# Substitutions in a minibinder against a ZSWIM4-8 C-terminal domain-containing protein

The target was a ZSWIM4-8 C-terminal domain-containing protein from Bilateria.

Target sequence: MVRWLVTCATEVGLDALISIMHNWDQLFTPVEATSSVATTIMSHATIIKLKLCFRQQEELASCARTLALHCARKDPANCALNALTLCEGDHAAFEMAYQIVLDGAASHVMTSHQLFVIARFMDHRRHLPRAYKLATLAMKNVHLAYNQECSMTAPGMAASPSVDHHHHHHHHHKRRGVAKPLAIDRPPLRALLDAAIAAYISTTHSRLTHISPRHYGDFIEFLAKARETFMLAMDGTQQFAQLLENMKVAYKGKKKLMCLVKERFG

Starting minibinder: QSLRELKRKFRKLRRKMFKKFLRFLEIMEKLNDKIKKSPGDNSKYRKKLRKAIKDFRKEFRKFEKQLEKLEEKMKKA

Co-folded model of the target and the binder:
Amino acid sequence: MVRWLVTCATEVGLDALISIMHNWDQLFTPVEATSSVATTIMSHATIIKLKLCFRQQEELASCARTLALHCARKDPANCALNALTLCEGDHAAFEMAYQIVLDGAASHVMTSHQLFVIARFMDHRRHLPRAYKLATLAMKNVHLAYNQECSMTAPGMAASPSVDHHHHHHHHHKRRGVAKPLAIDRPPLRALLDAAIAAYISTTHSRLTHISPRHYGDFIEFLAKARETFMLAMDGTQQFAQLLENMKVAYKGKKKLMCLVKERFG
Amino acid sequence: QSLRELKRKFRKLRRKMFKKFLRFLEIMEKLNDKIKKSPGDNSKYRKKLRKAIKDFRKEFRKFEKQLEKLEEKMKKA
Repeated sequence: MVRWLVTCATEVGLDALISIMHNWDQLFTPVEATSSVATTIMSHATIIKLKLCFRQQEELASCARTLALHCARKDPANCALNALTLCEGDHAAFEMAYQIVLDGAASHVMTSHQLFVIARFMDHRRHLPRAYKLATLAMKNVHLAYNQECSMTAPGMAASPSVDHHHHHHHHHKRRGVAKPLAIDRPPLRALLDAAIAAYISTTHSRLTHISPRHYGDFIEFLAKARETFMLAMDGTQQFAQLLENMKVAYKGKKKLMCLVKERFG
Repeated sequence: QSLRELKRKFRKLRRKMFKKFLRFLEIMEKLNDKIKKSPGDNSKYRKKLRKAIKDFRKEFRKFEKQLEKLEEKMKKA
């Protein structure tokens, strides 16, 4: 859809490109609009093909930034990184995109993985204080989610098993884009990543100590989020495999749960 | 099929796709204008716009599939 639609609009010219971006919410999902439509339109190839003057390039860029911010407000988890990229040339727009990330972290709609990826982006742009803040928030999201879940499931043998296992407004098993995240190799970000991995390992054992069957689904989703964070490390596959093996040995008596773990993660 | 014949089919199909895009853009802009002029009571125009977009997406996807198939054949020729 996006490739050929943008191709058609490019053949019409600037006004058609602006029209499809202005009407993005009726044509595309937030992810399509930011990661495919706006990125393709703002490419060097499109600008050169249309021979846009500086004023026309700024008109197009302004439209793309407005689109990007609107998409990031609707789906910060999947759109915020592209919104930061699209807004990079305008300080005010970039600050608004960054604030959307901070708000998303505070409201727990962004995962530790997503926040570490954005922290890596900020580090690559030499925004080290923002990179550190985002990585710190990523680590705190691990602890906060666990503490809130434990508090909500306070021990009570008569408690109703009505705990909702899906807190995501999309499918719980959906994947973020197809591109593999780059590993985080440099201090201080690597130290924060290592701390988050250690927190996931510690939390895994804490949750398994007295887990009840009504929380098995929540635990599997917790491991899925942990795996995404582990994979940011170059040795993340090995560390996650070691966690699964240690868990299968230590909690072999929970046969149904270990079966679910094997079904999901191999 | 020869490369020349595949290129001719590709150009013809692309022109058909482009004509459908232009018609859709015109319909979308007209309905958006009616919605803008009726801020308190535009539910019928919004419903028409959603239907027009749905029909356009279905038809345009058919063009996409055919063009991508022809591109693959031309790549091998």

All structures and binding effects described here were predicted by computation, not measured.

## Round 1: Asn32Leu/Leu49Asn

The Asn32Leu/Leu49Asn variant was predicted to be a far worse binder than the starting design, which remained the template for further substitutions. Binder Asn32 had hydrogen-bonded to target Asn23, and binder Leu49 had rested against target Gln26. Reversing the polarity at both positions may have spoiled either contact, but the variant could not be placed reliably.

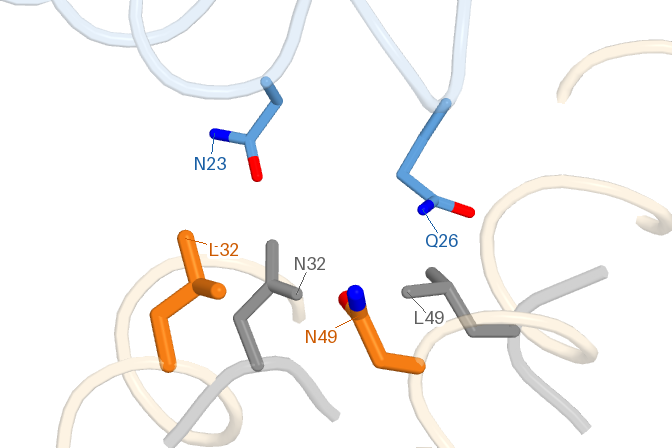
Asn32Leu/Leu49Asn beside target Asn23 and Gln26, with old side chains gray, new ones orange and target residues blue. In every panel, a dashed line is a polar contact in that particular model; the text goes by what most predictions agree on, which may be fewer bonds.

## Round 2: Leu49Gln

With Leu49Gln alone, predicted binding went down, and the template was kept. Leucine had leaned on target Gln26, whereas glutamine found no lasting partner, and the binder shifted. A nonpolar side chain here may have helped seat the second helix.

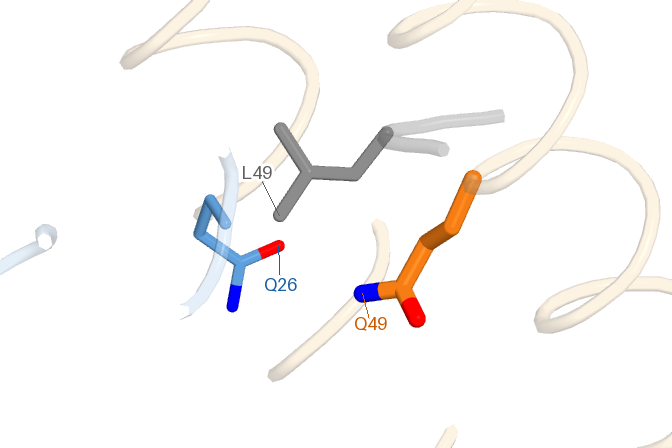
Leu49Gln beside target Gln26.

## Round 3: Phe21Leu/Glu29Gln

The computed effect of Phe21Leu/Glu29Gln was unfavorable, and neither substitution was retained. Binder Phe21 had covered target Leu5, Cys8, Ala9, Val12 and Ile20; leucine, in a shifted pose, met Trp4, Leu5 and Cys8. Binder position 29 only grazed the target in either form. Poorer coverage of the hydrophobic patch was a plausible cause, although the substitutions were not separated.

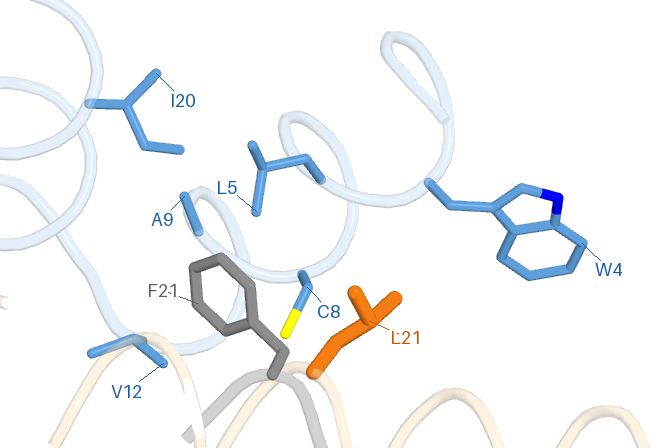
Phe21Leu among target Trp4, Leu5, Cys8, Ala9, Val12 and Ile20.

## Round 4: Glu64Asn/Glu71Lys

For Glu64Asn/Glu71Lys, predicted affinity fell sharply, leaving the template unchanged. Binder Glu64 had hydrogen-bonded to the backbone of target Met1, binder Glu71 had formed a salt bridge with target Arg3, and both had flanked target Trp4. No dependable pose emerged, but asparagine may have been too short, and lysine may have repelled the arginine.

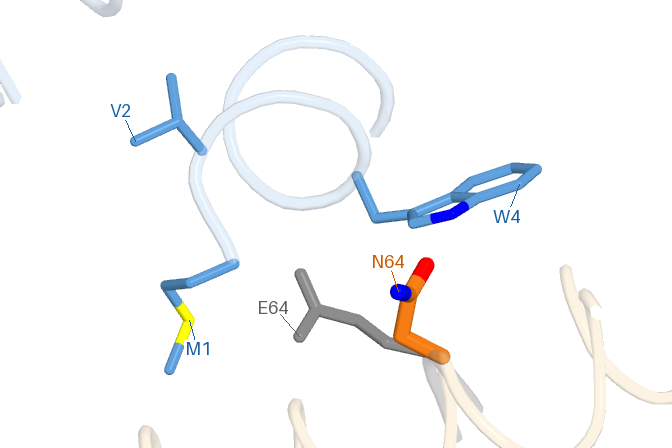
Glu64Asn, overlaid on the template's pose, near target Met1, Val2 and Trp4.

## Round 5: Arg14Gln/Arg57Lys

When Arg14Gln/Arg57Lys was introduced, modelled binding was greatly weakened, and the pair was discarded. Binder Arg14 had formed a salt bridge with target Glu11, which neutral glutamine could not reproduce. Binder Arg57 had touched target Met1 and hydrogen-bonded to the backbone of target Leu27, perhaps beyond lysine's reach. The variant's own placement was uncertain.

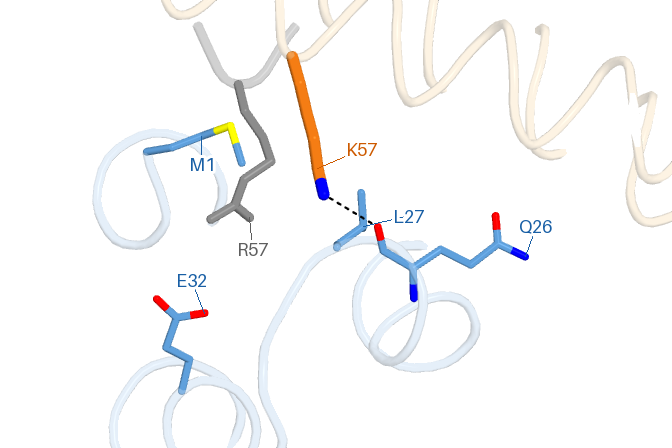
Arg57Lys near target Met1, Gln26, Leu27 and Glu32.

## Round 6: Phe60Leu/Leu67Met

The Phe60Leu/Leu67Met variant was a worse predicted binder than the template and was set aside. Binder Phe60 had spanned target Met1, Trp4, Leu5 and Cys8, of which leucine reached only Met1. Methionine at binder position 67 preserved the contact with target Trp4. This suggested, without isolating it, a cost for losing the broad aromatic ring.

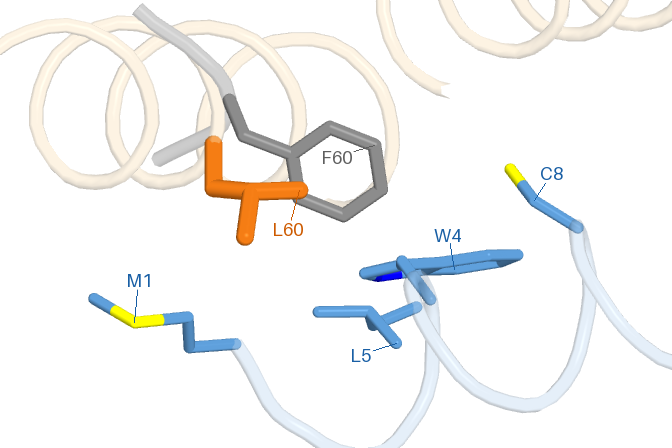
Phe60Leu with target Met1, Trp4, Leu5 and Cys8.

## Round 7: Leu22Phe/Leu67Gly

With Leu22Phe/Leu67Gly, expected binding went down steeply, so the template stood. Binder Leu22 had merely brushed target Val12, while binder Leu67 had lain against target Trp4. Glycine would remove that packing and might loosen the helix, but with no trustworthy pose, harm from the bulkier phenylalanine also remained possible.

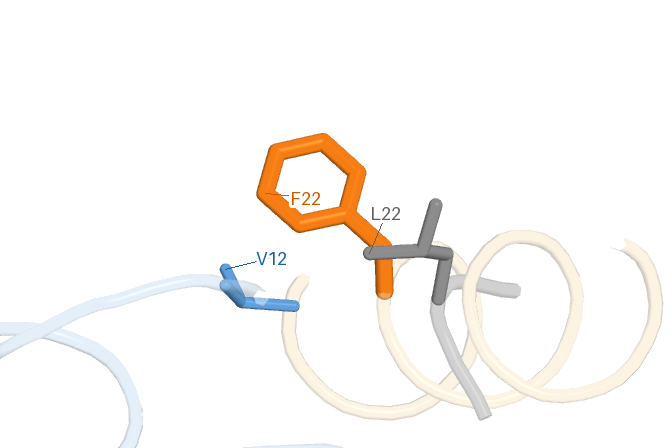
Leu22Phe beside target Val12.

## Round 8: Glu29Pro/Glu64Phe

The predicted effect of Glu29Pro/Glu64Phe was unfavorable, and the pair was dropped. Binder Glu29 had scarcely reached target Ser19, but proline could have distorted the first helix. Phenylalanine at binder position 64 could not supply the side-chain hydrogen bond to target Met1. Both explanations stayed tentative because the complex was poorly defined.

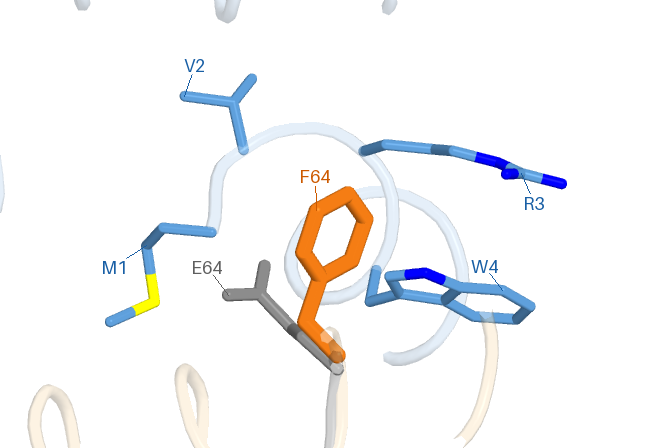
Glu64Phe, overlaid on the template's pose, near target Met1, Val2, Arg3 and Trp4.

## Round 9: Met17Thr/Met28Asn

For Met17Thr/Met28Asn, predicted affinity rose greatly, and this variant became the template. Binder Met17 had contacted target Trp4 and Cys8, whereas threonine kept only Cys8. Binder Met28 had pressed against target Asn23, whereas asparagine lightly touched Gln26.

The pose also moved. Binder Arg11 and Arg14 gained packing against target Glu11, and Arg14 against Cys8, while binder Phe18 left target Glu11 and binder Phe21 left target Cys8 and Ala9. The smaller, polar side chains may have let the first helix settle more favorably, though neither could be credited alone.

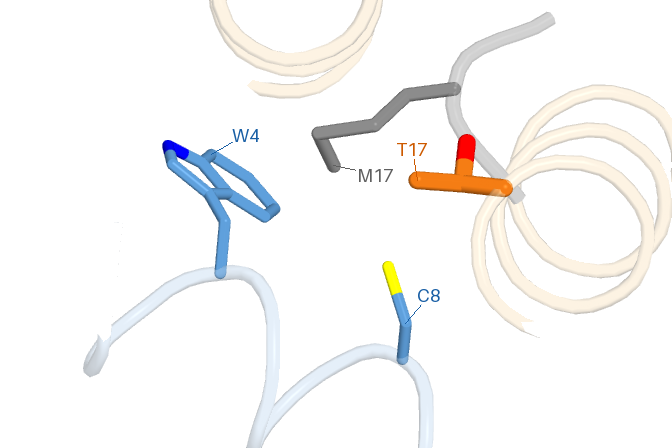
Met17Thr beside target Trp4 and Cys8.

## Round 10: Arg15Gly/Phe18Trp

When Arg15Gly/Phe18Trp entered the new template, computed binding was severely weakened, and the pair was rejected. Glycine lost the salt bridge and backbone hydrogen bond that binder Arg15 had made with target Glu11. Tryptophan covered the same target residues as phenylalanine: Leu5, Cys8, Ala9, Val12, Ala16 and Ile20. The lost polar anchor, a more flexible helix or the larger ring could each have contributed.

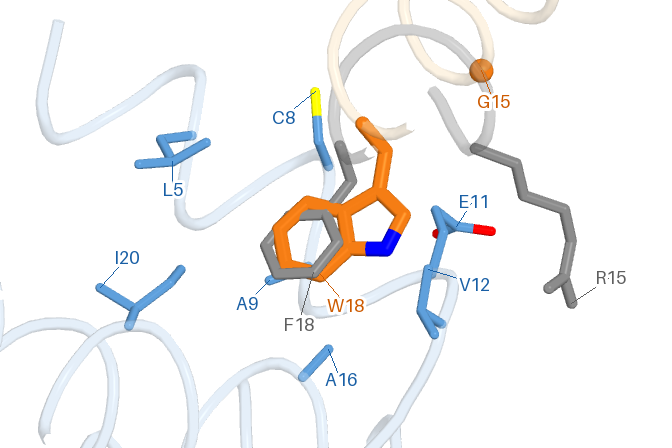
Arg15Gly/Phe18Trp with target Leu5, Cys8, Ala9, Glu11, Val12, Ala16 and Ile20.

## Round 11: Arg14Asn/Phe56Asn

The Arg14Asn/Phe56Asn variant was modelled as a far worse binder and was not carried forward. Although near the like charge of target Lys49, binder Arg14 had lain along target Thr7 and Cys8 and paired with Glu11. Binder Phe56 had contacted target Leu27. No convincing pose remained, perhaps because short, neutral asparagines replaced neither the charge nor the hydrophobic surface.

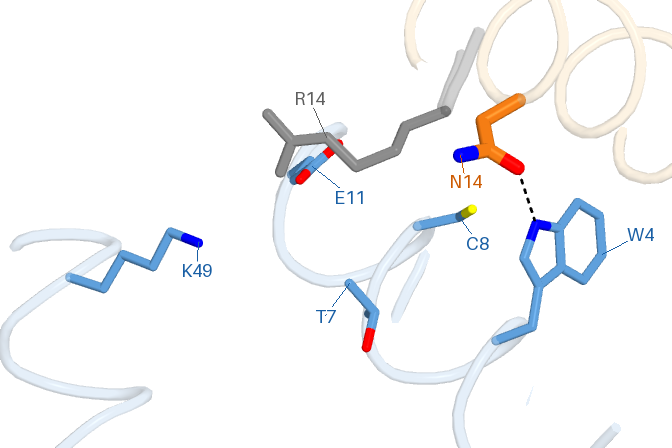
Arg14Asn near target Trp4, Thr7, Cys8, Glu11 and Lys49.

## Round 12: Phe10Val

With Phe10Val, predicted binding went down sharply, and the template was retained. Binder Phe10 had packed against target Trp4. The variant's position was unresolved, but valine probably lacked the reach for that contact, and its branching also suits helices less well.

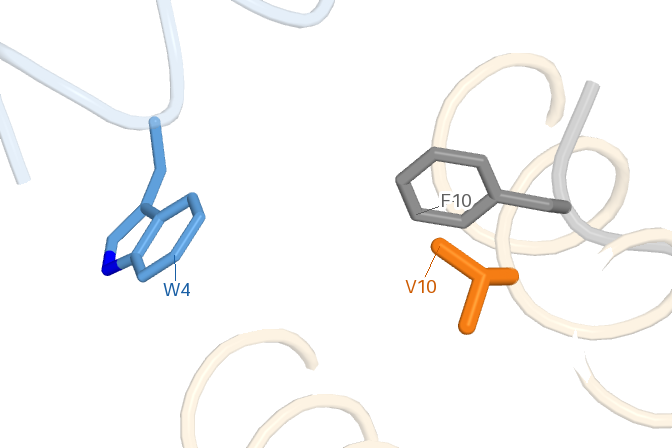
Phe10Val beside target Trp4.

## Round 13: Leu25Phe

The computed effect of Leu25Phe was strongly unfavorable, so leucine stayed. Binder Leu25 had fitted against target Asn23 and Gln26. A rigid ring may have been too large for that space, although no reliable complex was available to show a clash.

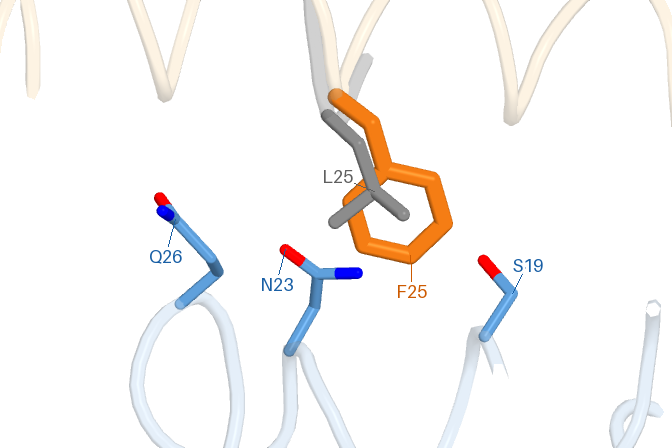
Leu25Phe, overlaid on the template's pose, near target Ser19, Asn23 and Gln26.

## Round 14: Arg57Leu

For Arg57Leu, expected affinity fell far below that of the template, which was kept. Binder Arg57 had combined packing against target Met1 with a hydrogen bond to the backbone of target Leu27. Like the earlier lysine-containing pair, this variant lacked a credible pose, consistent with a need for arginine's long reach and guanidinium group.

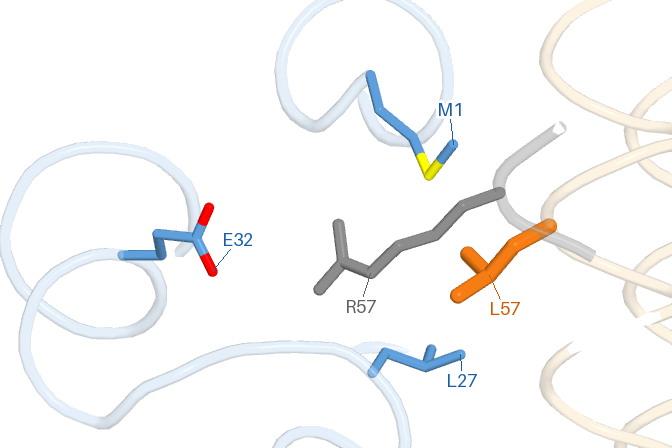
Arg57Leu near target Met1, Leu27 and Glu32.

## Round 15: Phe21Tyr

When Phe21Tyr was introduced, predicted binding improved, and the substitution was adopted. Tyrosine preserved the ring's contacts with target Leu5, Ile20 and Leu27. Its hydroxyl may have suited the polar edge of this patch, but the unchanged contacts did not explain the gain.

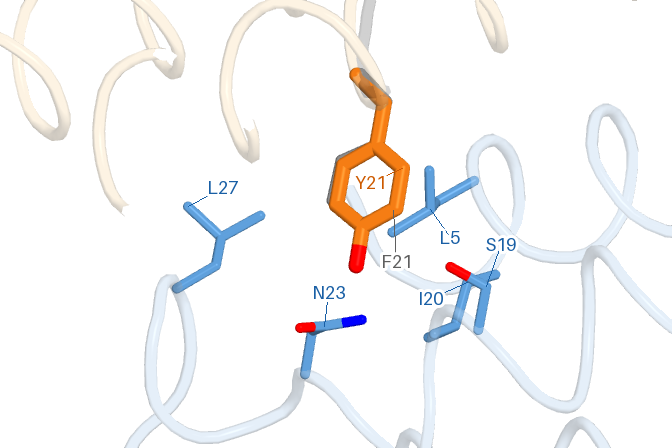
Phe21Tyr among target Leu5, Ser19, Ile20, Asn23 and Leu27.

## The final design: Met17Thr/Phe21Tyr/Met28Asn

The best design carried Met17Thr/Phe21Tyr/Met28Asn and was predicted to bind far better than the starting minibinder, with a confidently modelled interface.

Final sequence: QSLRELKRKFRKLRRKTFKKYLRFLEINEKLNDKIKKSPGDNSKYRKKLRKAIKDFRKEFRKFEKQLEKLEEKMKKA

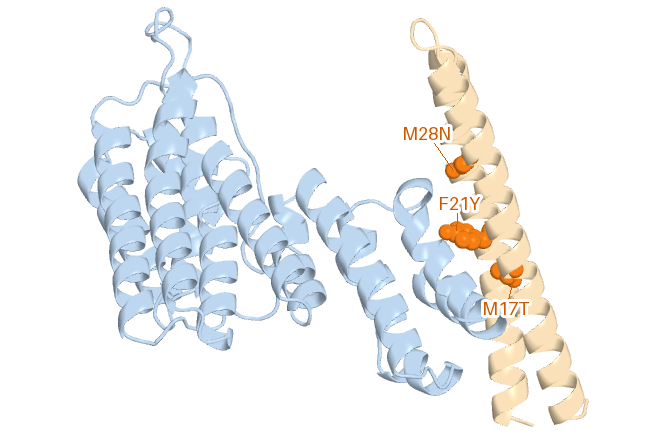
The final complex, with the target pale blue, the binder pale orange and the Met17Thr/Phe21Tyr/Met28Asn side chains as orange spheres.

## What the target wanted from a binder

The predictions favored an aromatic-rich core. Binder Phe10, Phe60 and Leu67 surrounded target Trp4; binder Phe18 covered the patch around target Val12; and binder Tyr21, Phe24 and Phe56 gathered around target Leu27. Nearby, the binder fared best with leucine at 25 and the small polar pair Thr17 and Asn28. In the final complex, binder Asn28 and Asn32 hydrogen-bonded to target Gln26.

Around this core, the favored design set binder Arg11, Arg14 and Arg15 against target Glu11, and binder Glu71 against target Arg3. Binder Arg57 and Glu64 hydrogen-bonded to the target backbone at Leu27 and Met1, respectively.

Single substitutions argued against shrinking binder Phe10, enlarging Leu25, making Arg57 nonpolar or, in the starting pose, making Leu49 polar. Less directly, paired substitutions suggested keeping the core rings and salt bridges and avoiding glycine or proline within the helices.